# An antibody Fv against a Bacillaceae protease inhibitor I9 family protein

Target sequence: MPTIYVDPLITMNTNEEITLIIHFRTLPAHAAVAIAKSSGYSLSQEKAEQEVEASHLRFRRDVQRFLSEVGIPFKINHIYKTVFNGVSLSIQGNKIPVLLQSPEIAAIYANKEFKINPPYLQY

Starting Fv: VH: EVQLVQSGPEVKKPGASIKVSCRASGYTFTDYAITWVRQAPGQGLEWMGWILVLFGRTNSAQKFQGRVTMTTDTSTSTAYMEVRSLRSDDTAVYYCARFPWYRTSYEYLEYWGQGTLVTVSS VL: DIVMTQSPLSLPVTLGQPASISCRSSRGLLNYNGRSYLNWFQQRPGQSPRRLIHNASNRDSGVPDRFSGSGSRTDFTLKISRVEAEDVGVYYCMQDFSTTETFGQGTKVEIK

Computed backbone of the complex, before any changes:
């Protein structure tokens, strides 16, 4: 099972709502194509985009399974597909481990409202 | 100090079952996964499955589905792995190992039990 | 399941000389940060396995710097720059890209 990175700024021992920036394991299409090219492998932009869409469908099924079906409230605030592949999601801090059961999640970061753009820098 | 201490060696007849224990100490048991790996004599490592202790959620290799049960007892910080309907080719050393399934640093540590020899013979 | 194929399966080495072990996966193991979900384990005779390398190229704590990992996507290499007597054992690659993990067949390293 792949290990998930959790930003140390995230406080998990709380019942307060935390807004997370979630990076998926599936790369955004342009990054996937660039890495394939540098590795001598051909990957079309269109196929890479299909993988991005599929990752969001799998993630939606995961949050339904792990959160909705057990009554854990959450909110997907925004969907990202270009600078990075992932979502912004709000959940109670002490429920974050339940969310992390999704195999689509590679990393979670704290949401810094105005001065930090760490998801882009993680490429 | 992190330690994983496994139960002692056992001899079983074909058709019996075996339950190997793995007692954890030196860390918060529910924060990690336990992975089970076996090694037949003179053979390579074979992944059997893992358990996310906090949730009791498991995943196992297809060849073991239906025969293998992984459980935990959080009150004793002990993981268990049971193999039913033993055959002679289940003779192996069985290892438990702790690994993180999420982390807040780039350093992650993997710890192994000492192994449990299970011999299946008539 | 992701198939992990090691080469060679037996590797006799001379003390002080370099050694190299190859591992190939049946599919890409790429992480979002450009690293691969590929690990290298050492098992000395009579001992439990020990991880040497994680994420294809990162040495675990306490692992000597004569061990190095490289490769990407499907093709990976473990190198020992100068083999020492204590390096005798079996070496395994392992993928944790999938929730169904798999090991390579192993490469037995022995002093010739």
């Amino acid at each position: 099972m792949p290990t998930i990175y959790v930003d140390p700024l995230i406080t998990m021992n709380t019942n307060e709502e935390i807004t997370l920036i979630i990076h998926f394991r599936t790369l955004p299409a342009h990054a996937a194509v660039a890495i394939a090219k540098s590795s001598g492998y051909s990957l079309s932009q269109e196929k890479a985009e299909q993988e991005v869409e599929a990752s969001h469908l799998r993630f939606r099924r995961d949050v339904q399974r792990f959160l909705s079906e057990v009554g854990i409230p959450f909110k997907i605030n925004h969907i990202y597909k270009t600078v990075f592949n992932g979502v912004s999601l709000s959940i109670q801090g002490n429920k974050i481990p339940v969310l992390l059961q999704s195999p689509e999640i590679a990393a979670i970061y704290a949401n810094k409202e105005f001065k930090i753009n760490p998801p882009y820098l993680q490429y | 100090e992190v330690q994983l201490v496994q139960s002692g060696p056992e001899v079983k007849k074909p058709g019996a079952s075996i339950k190997v224990s793995c007692r954890a100490s030196g860390y918060t048991f529910t924060d990690y996964a336990i992975t089970w790996v076996r090694q037949a004599p003179g053979q390579g490592l074979e992944w059997m499955g893992w358990i996310l202790v906090l949730f009791g959620r498991t995943n196992s290799a297809q060849k073991f589905q239906g025969r293998v049960t992984m459980t935990t007892d959080t009150s004793t910080s002990t993981a268990y792995m049971e193999v039913r309907s033993l055959r002679s080719d289940d003779t192996a050393v069985y290892y438990c190992a702790r690994f993180p399934w999420y982390r807040t640093s780039y350093e992650y540590l993997e710890y192994w039990g000492q192994g449990t020899l299970v011999t299946v013979s008539s | 399941d992701i198939v992990m194929t090691q080469s060679p399966l037996s590797l006799p080495v001379t003390l002080g000389q370099p050694a190299s072990i190859s591992c190939r996966s049946s599919r890409g193991l790429l992480n979002y940060n450009g690293r691969s979900y590929l690990n290298w384990f050492q098992q000395r005779p009579g001992q439990s396995p020990r991880r040497l390398i994680h994420n294809a190229s990162n040495r675990d704590s306490g692992v000597p710097d004569r061990f190095s990992g490289s490769g990407s996507r499907t093709d990976f290499t473990l190198k020992i720059s100068r083999v020492e007597a204590e390096d005798v054992g079996v070496y395994y690659c392992m993928q944790d890209f999938s929730t169904t993990e798999t090991f390579g067949q192993g490469t037995k390293v022995e002093i010739k």

The site on this I9 family protein centered on its N-terminal residues, M1 to V6, which ran alongside heavy CDR3. Heavy CDR2 met target M1 and the helical stretch from P97 to Q101, while the light chain reached target P2, R25, I35 and the strand from A106 to Y109.

All structures were computed models, and the binding outcomes were predictions drawn from them rather than measurements. Numbering is sequential within each chain, and antibody residues are labeled heavy or light. Each mutant was built on and compared with the baseline, the best design up to that point.

## The CDR3 loops and light CDR1

The first mutant combined heavy R103T with light E101Y. Heavy R103 had rested on target T3 and formed backbone hydrogen bonds with I4 and V6, while light E101 had hydrogen-bonded to the backbone of target M1. The target was predicted to find this Fv a far looser partner. The complex could not be modeled reliably, so no contacts were available to explain the loss.

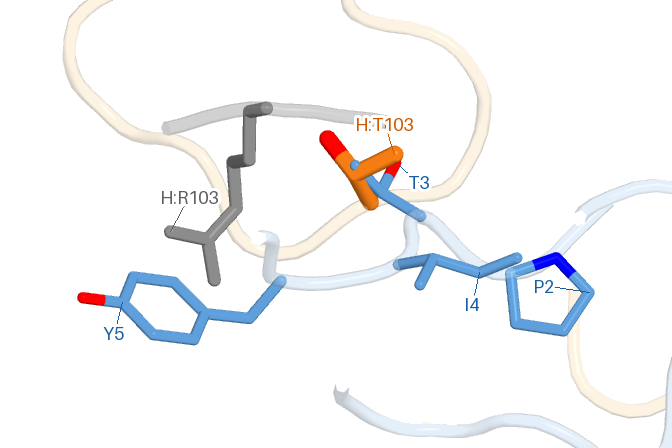
Heavy R103T, overlaid on the baseline pose near target T3, I4 and Y5, with the old side chain gray, the new one orange and target residues blue. Here and below, any dashes link polar atoms that lie close in one sampled model; the discussion ignores those that don't recur across predictions.

Light Y32L was paired with light E101I. Light Y32 had lain against target A106 and A107 and hydrogen-bonded to Y109, and light E101 had held the target M1 backbone. The model suggested lower affinity than before. Light L32 shifted to target L27 and P28, and light I101 only grazed target M1. Neither new side chain can form a hydrogen bond, which probably contributed.

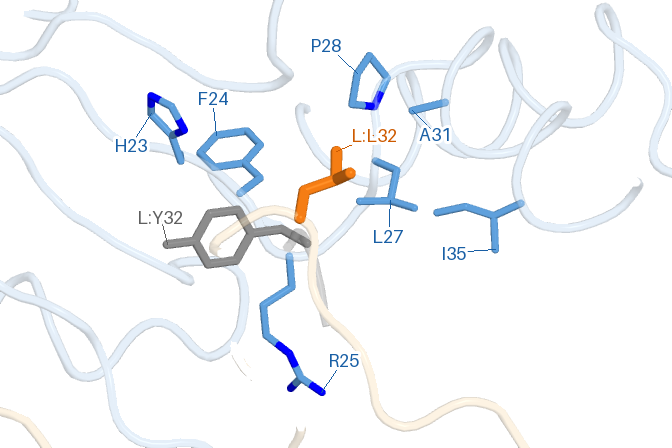
Light Y32L near target H23, L27 and P28.

Light Y37D and F97S replaced rings that had contacted target P2 and R25, respectively; the light F97 backbone had also hydrogen-bonded to that arginine. The pair was a predicted loss for binding. Light D37 formed a salt bridge with target R25, while light S97 merely brushed target P2. The new charge pair apparently did not make up for the lost aromatic contacts and hydrogen bond.

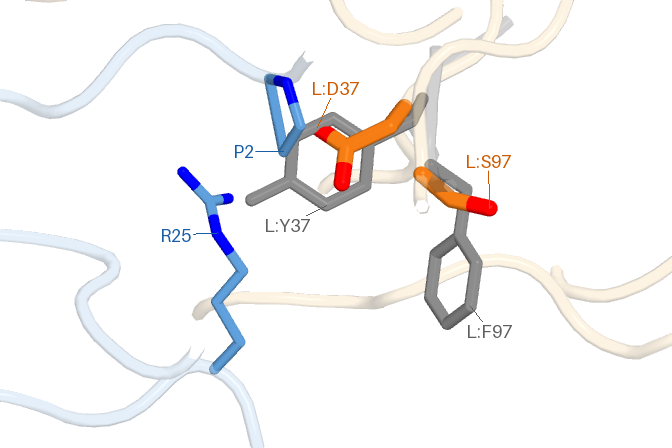
Light Y37D and F97S with target P2 and R25.

Heavy Y106S and light F97G removed the rings lying against target Y5 and R25, respectively. With the Fv carrying both, affinity was expected to fall. Neither new residue kept a stable contact. Both were probably too small to cover these surfaces, and added contacts from heavy P100 to target T3 and light D96 to target M1 did not compensate.

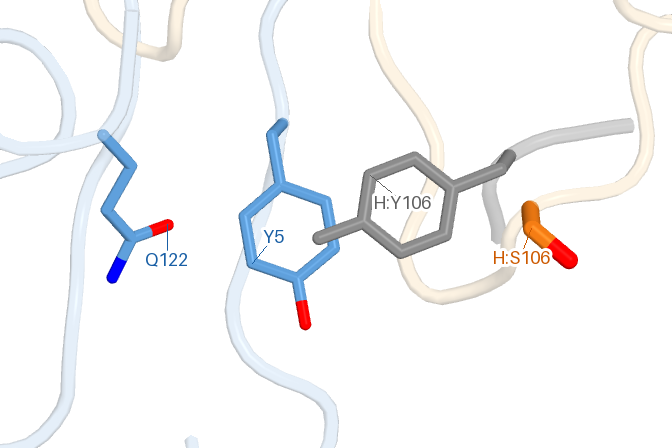
Heavy Y106S beside target Y5 and Q122.

Heavy R103V and light F97W altered the residue paired with the backbone of target I4 and V6 and the ring against target R25. As modeled, they appeared to enhance binding, and the mutant became the baseline. Both positions kept their contacts, showing that the backbone pairing did not require arginine, and light Y32 gained a contact with target Y120. The broader indole may have suited the flat guanidinium group of target R25, but the two contributions were not separable.

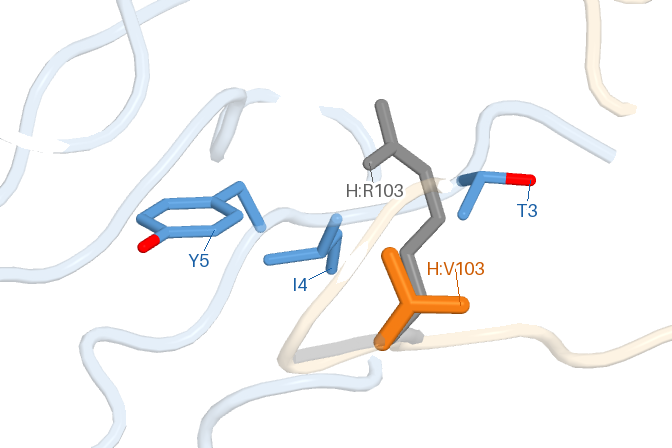
Heavy R103V alongside target T3, I4 and Y5.

## Heavy CDR2, heavy CDR3 and the light-chain flank

Heavy Y102I was combined with light D96W. Heavy Y102 had nestled among target I4, V6, M12 and L100, whereas light D96 had only skimmed target M1, P2 and T3. This Fv was predicted to bind far worse, and it had no dependable placement on the target. Isoleucine may have underfilled the hydrophobic patch, or tryptophan may have crowded the target's N terminus.

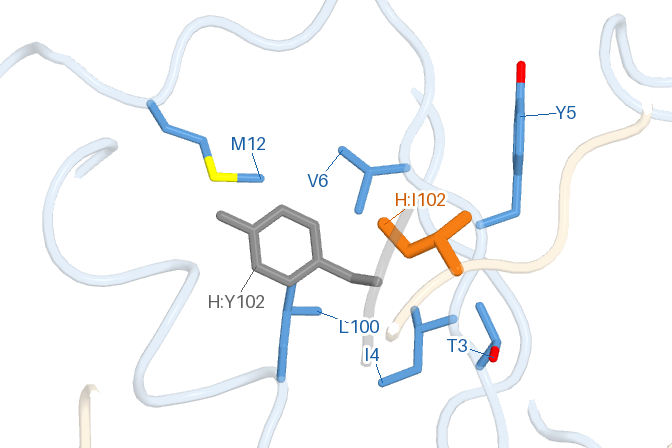
Heavy Y102I, overlaid on the baseline pose among target I4, V6, M12 and L100.

Heavy Y102A changed the same tyrosine, this time with light S98M at a serine in marginal contact with target M1, P2 and R25. The prediction was for a much looser partner. Again the binding geometry was uncertain. Both mutants lacking heavy Y102 were consistent with a need for its large ring, although each carried a second substitution.

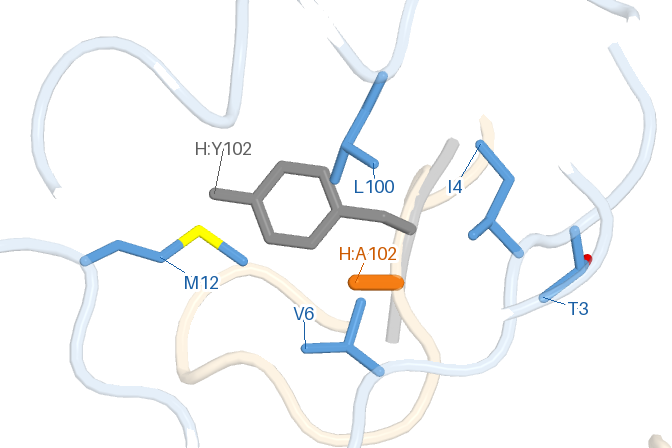
Heavy Y102A with target I4, V6, M12 and L100.

Heavy F55T and W101M came next. Heavy F55 had covered target P97, V98 and Q101; heavy W101 had contacted target M1, P97 and L100 and paired with the I4 backbone. The model suggested that affinity ended far below the baseline, and it gave no trustworthy arrangement of the chains. Removing both rings plausibly stripped much of the nonpolar cover from this helical stretch.

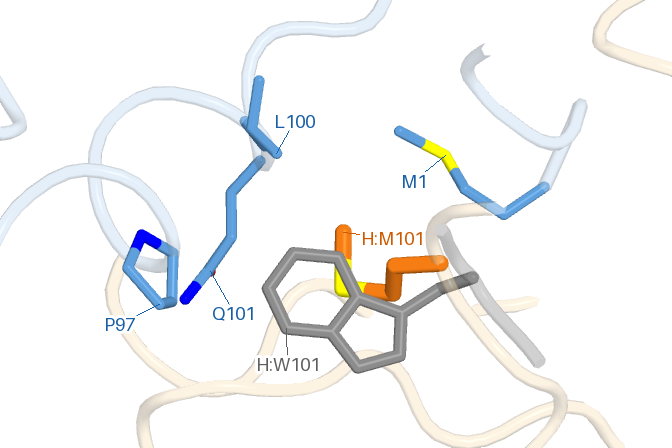
Heavy W101M near target M1, P97 and L100.

Heavy W50F and R57N both fell in CDR2. Heavy W50 had touched target M1, while heavy R57 had leaned on target F66 and hydrogen-bonded to the Q101 backbone, despite the nearby positive charge of target R65. The substitutions were a computed loss for binding. Heavy F50 still met target M1, but heavy N57 scarcely reached target Q101. Light Y32 also lost its packing with target A106 and A107, as did light W97 with target R25. The arginine's reach may have outweighed any charge repulsion.

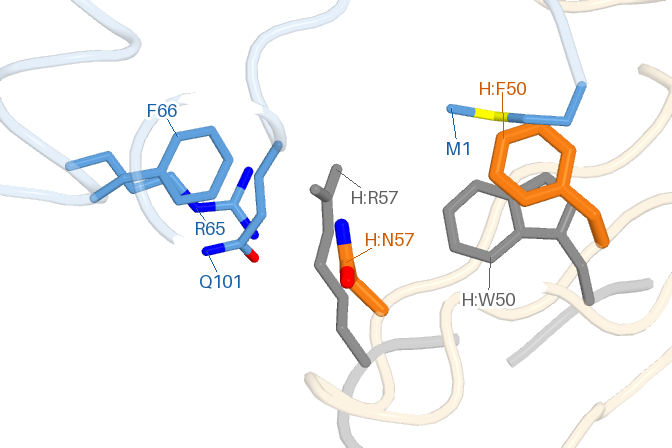
Heavy R57N and W50F with target M1, R65, F66 and Q101.

Heavy L52I and light W97Y exchanged side chains that had rested on target M1 and R25, respectively. With both in place, affinity was expected to hold roughly steady, and the baseline was retained. Heavy I52 still contacted target M1. Light Y97 kept the backbone hydrogen bond to target R25 without the packing, and light Y32 lost target Y120. These conservative exchanges apparently preserved enough of the interface.

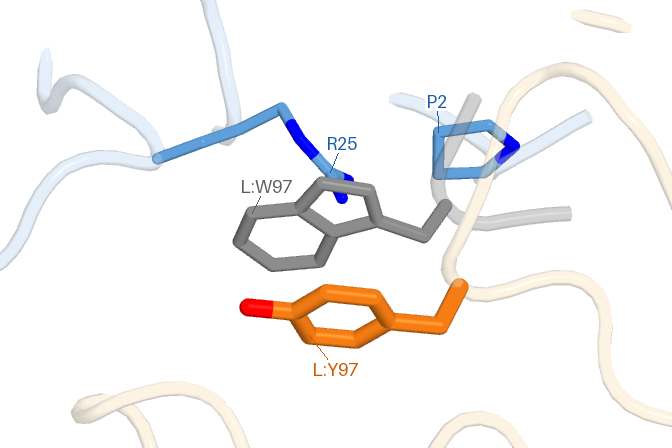
Light W97Y beside target P2 and R25.

Heavy F55L, at the ring over target P97, V98 and Q101, accompanied heavy S105R, at a serine just within reach of target Y5. The modeled pair appeared to impair binding. Heavy L55 kept the same partners and heavy R105 remained peripheral; heavy L54 gained target P97, while light Y32 lost target Y120. Leucine may have fitted less closely than a flat ring, but the contacts offered no clear explanation.

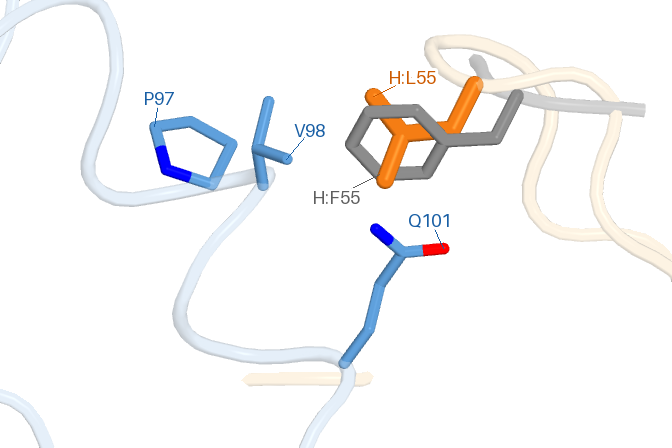
Heavy F55L over target P97, V98 and Q101.

Heavy R57A and W101F replaced the arginine against target F66 and Q101 and the tryptophan among target M1, P97 and L100. The resulting Fv was predicted to bind worse. Heavy A57 hardly met target Q101, and heavy F101 kept target M1 and L100 but lost P97 and the I4 backbone bond. Light Y32 traded target A106, A107 and Y120 for H23 and F84. Reduced reach at either substituted position could have been responsible.

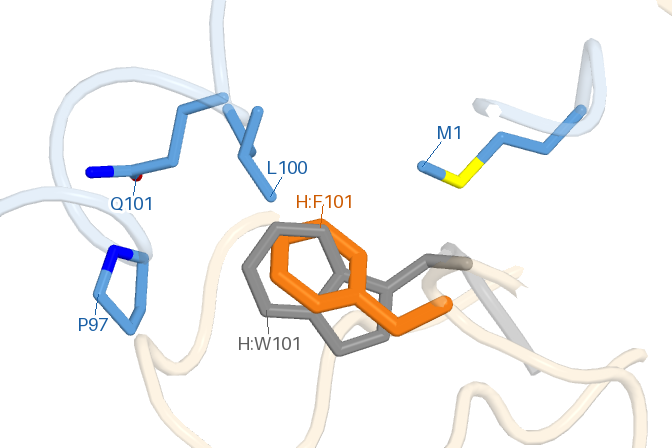
Heavy W101F among target M1, P97, L100 and Q101.

Heavy F55L, facing target P97, V98 and Q101, was then paired with heavy V103M, where valine had touched target T3 and paired with I4 and V6. The target was expected to find this mutant a far looser partner. No reliable complex emerged. The drop exceeded that of the earlier heavy F55L mutant, hinting that flexible methionine suited heavy position 103 poorly, although the two mutants also differed at heavy position 105.

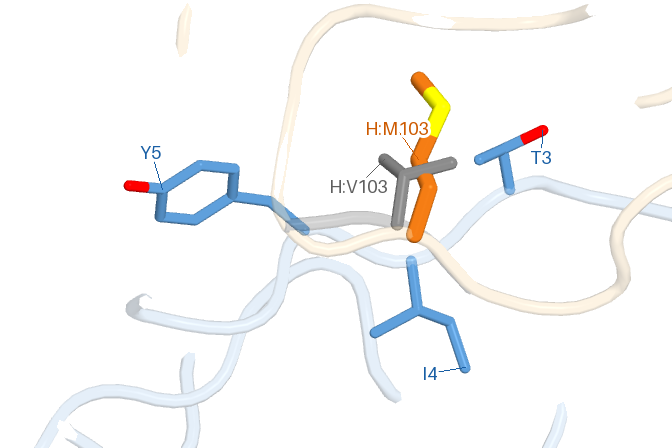
Heavy V103M alongside target T3, I4 and Y5.

Heavy F55W enlarged the ring on target P97, V98 and Q101, and light L30M replaced a leucine against target I35. The model put affinity far lower than before and could not settle on a bound orientation. The indole may have been too bulky for this spot, but the methionine could not be excluded as a cause.

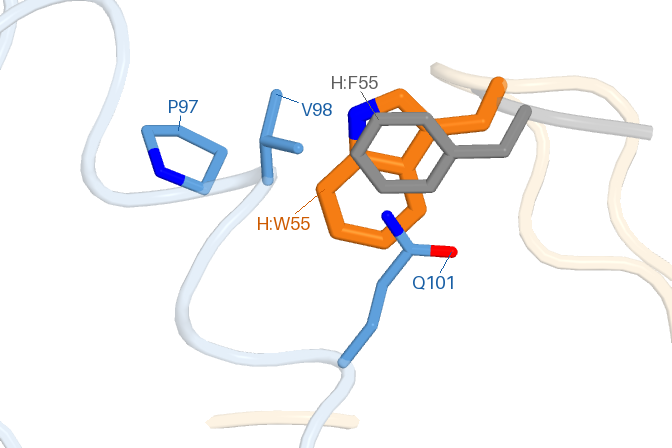
Heavy F55W near target P97, V98 and Q101.

## Light CDR1 and CDR3 around target R25

Light Y37D and W97L replaced the aromatic residues on target P2 and R25. Together they were a large predicted loss for binding. This time light D37 found no lasting partner, and light L97 only grazed target P2. Light T99 picked up target P2, but heavy R57 lost target F66 and light Y32 lost target A107. As before, removing both rings seemed to deprive this surface of useful cover.

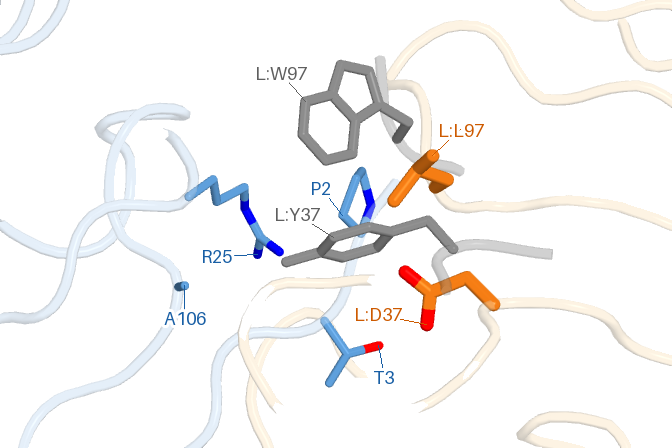
Light W97L and Y37D with target P2, T3, R25 and A106.

Light G34Y added a side chain where glycine had made no stable contact, and light W97Y changed the ring on target R25. With the Fv carrying both, affinity was expected to rise, and this mutant became the baseline. Light Y34 reached target I35, and light Y97 kept its backbone hydrogen bond. Light N31 gained target R25, while light Y32 lost target Y120. Since light W97Y had been about neutral alongside heavy L52I, the added ring was a plausible contributor, though it was never tested alone.

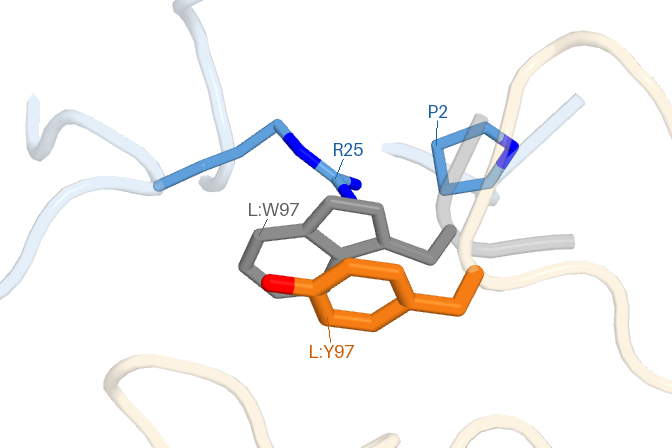
Light W97Y next to target P2 and R25.

Light Y32Q was combined with light D96R. Light Y32 had contacted target H23, A106 and A107 and hydrogen-bonded to Y109; light D96 had sat at the fringe of target M1 and P2. This Fv was predicted to bind better, and both substitutions were kept. Light Q32 settled among target H23, L27, P28 and N85 and hydrogen-bonded to the F24 and N85 backbones, while light R96 stayed peripheral. Elsewhere, heavy F99, heavy P100 and light N31 gained contacts with target M1, T3 and A106, respectively, whereas heavy W101, heavy T104 and light Y34 lost target P97, P8 and I35. Glutamine's amide may have satisfied backbone groups that the earlier leucine could not, although the charge reversal at light position 96 might also have mattered.

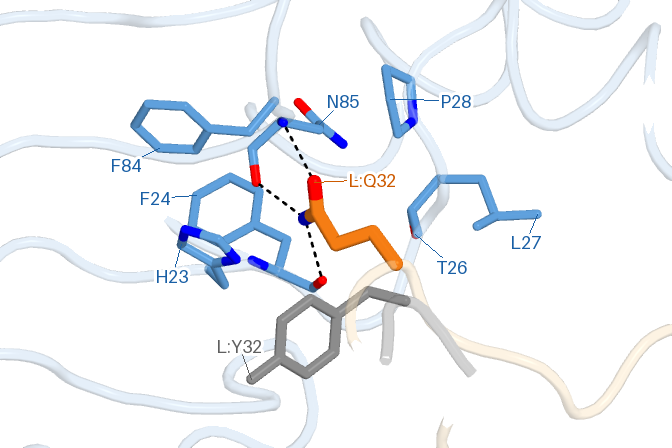
Light Y32Q among target H23, F24, L27, P28 and N85.

## The whole interface

The best design carried heavy R103V and light Y32Q, G34Y, D96R and F97Y. It was predicted to bind far better than the starting Fv, with a confidently modeled interface.

Final Fv: VH: EVQLVQSGPEVKKPGASIKVSCRASGYTFTDYAITWVRQAPGQGLEWMGWILVLFGRTNSAQKFQGRVTMTTDTSTSTAYMEVRSLRSDDTAVYYCARFPWYVTSYEYLEYWGQGTLVTVSS VL: DIVMTQSPLSLPVTLGQPASISCRSSRGLLNQNYRSYLNWFQQRPGQSPRRLIHNASNRDSGVPDRFSGSGSRTDFTLKISRVEAEDVGVYYCMQRYSTTETFGQGTKVEIK

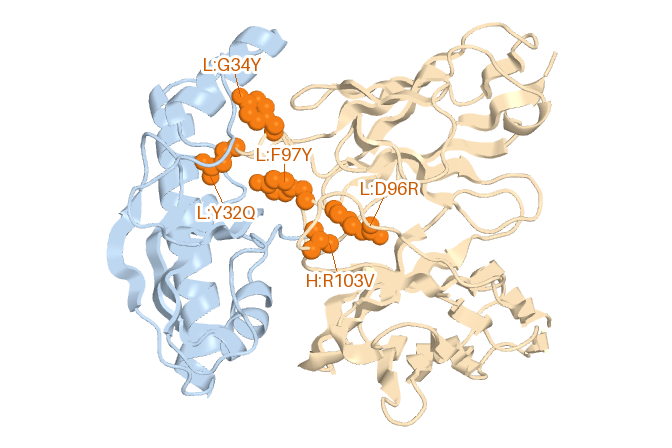
The final complex, with the target pale blue, the Fv pale orange and side chains that differ from the start as orange spheres.

The predictions favored a heavy CDR3 paired backbone to backbone with target I4 and V6, with valine at heavy position 103 and large aromatic residues around it: heavy W101 on target M1 and L100, heavy Y102 among target I4, V6, M12 and L100, and heavy Y106 on target Y5. In CDR2, they favored heavy F55 over target P97 and V98, and the long heavy R57 reaching target F66 and Q101.

On the light chain, they favored aromatic residues at positions 37 and 97 around target P2 and R25, a hydrogen-bonding amide at position 32, and tyrosine at position 34, which finally lay against target L121.

Because substitutions came in pairs, these preferences remained inferences. The predictions argued against shrinking the heavy CDR3 rings, exchanging heavy F55 for smaller or larger residues, shortening heavy R57, placing threonine or methionine at heavy position 103, giving up the light E101 hydrogen bond to target M1, or trading the light-chain rings near target R25 for a salt bridge.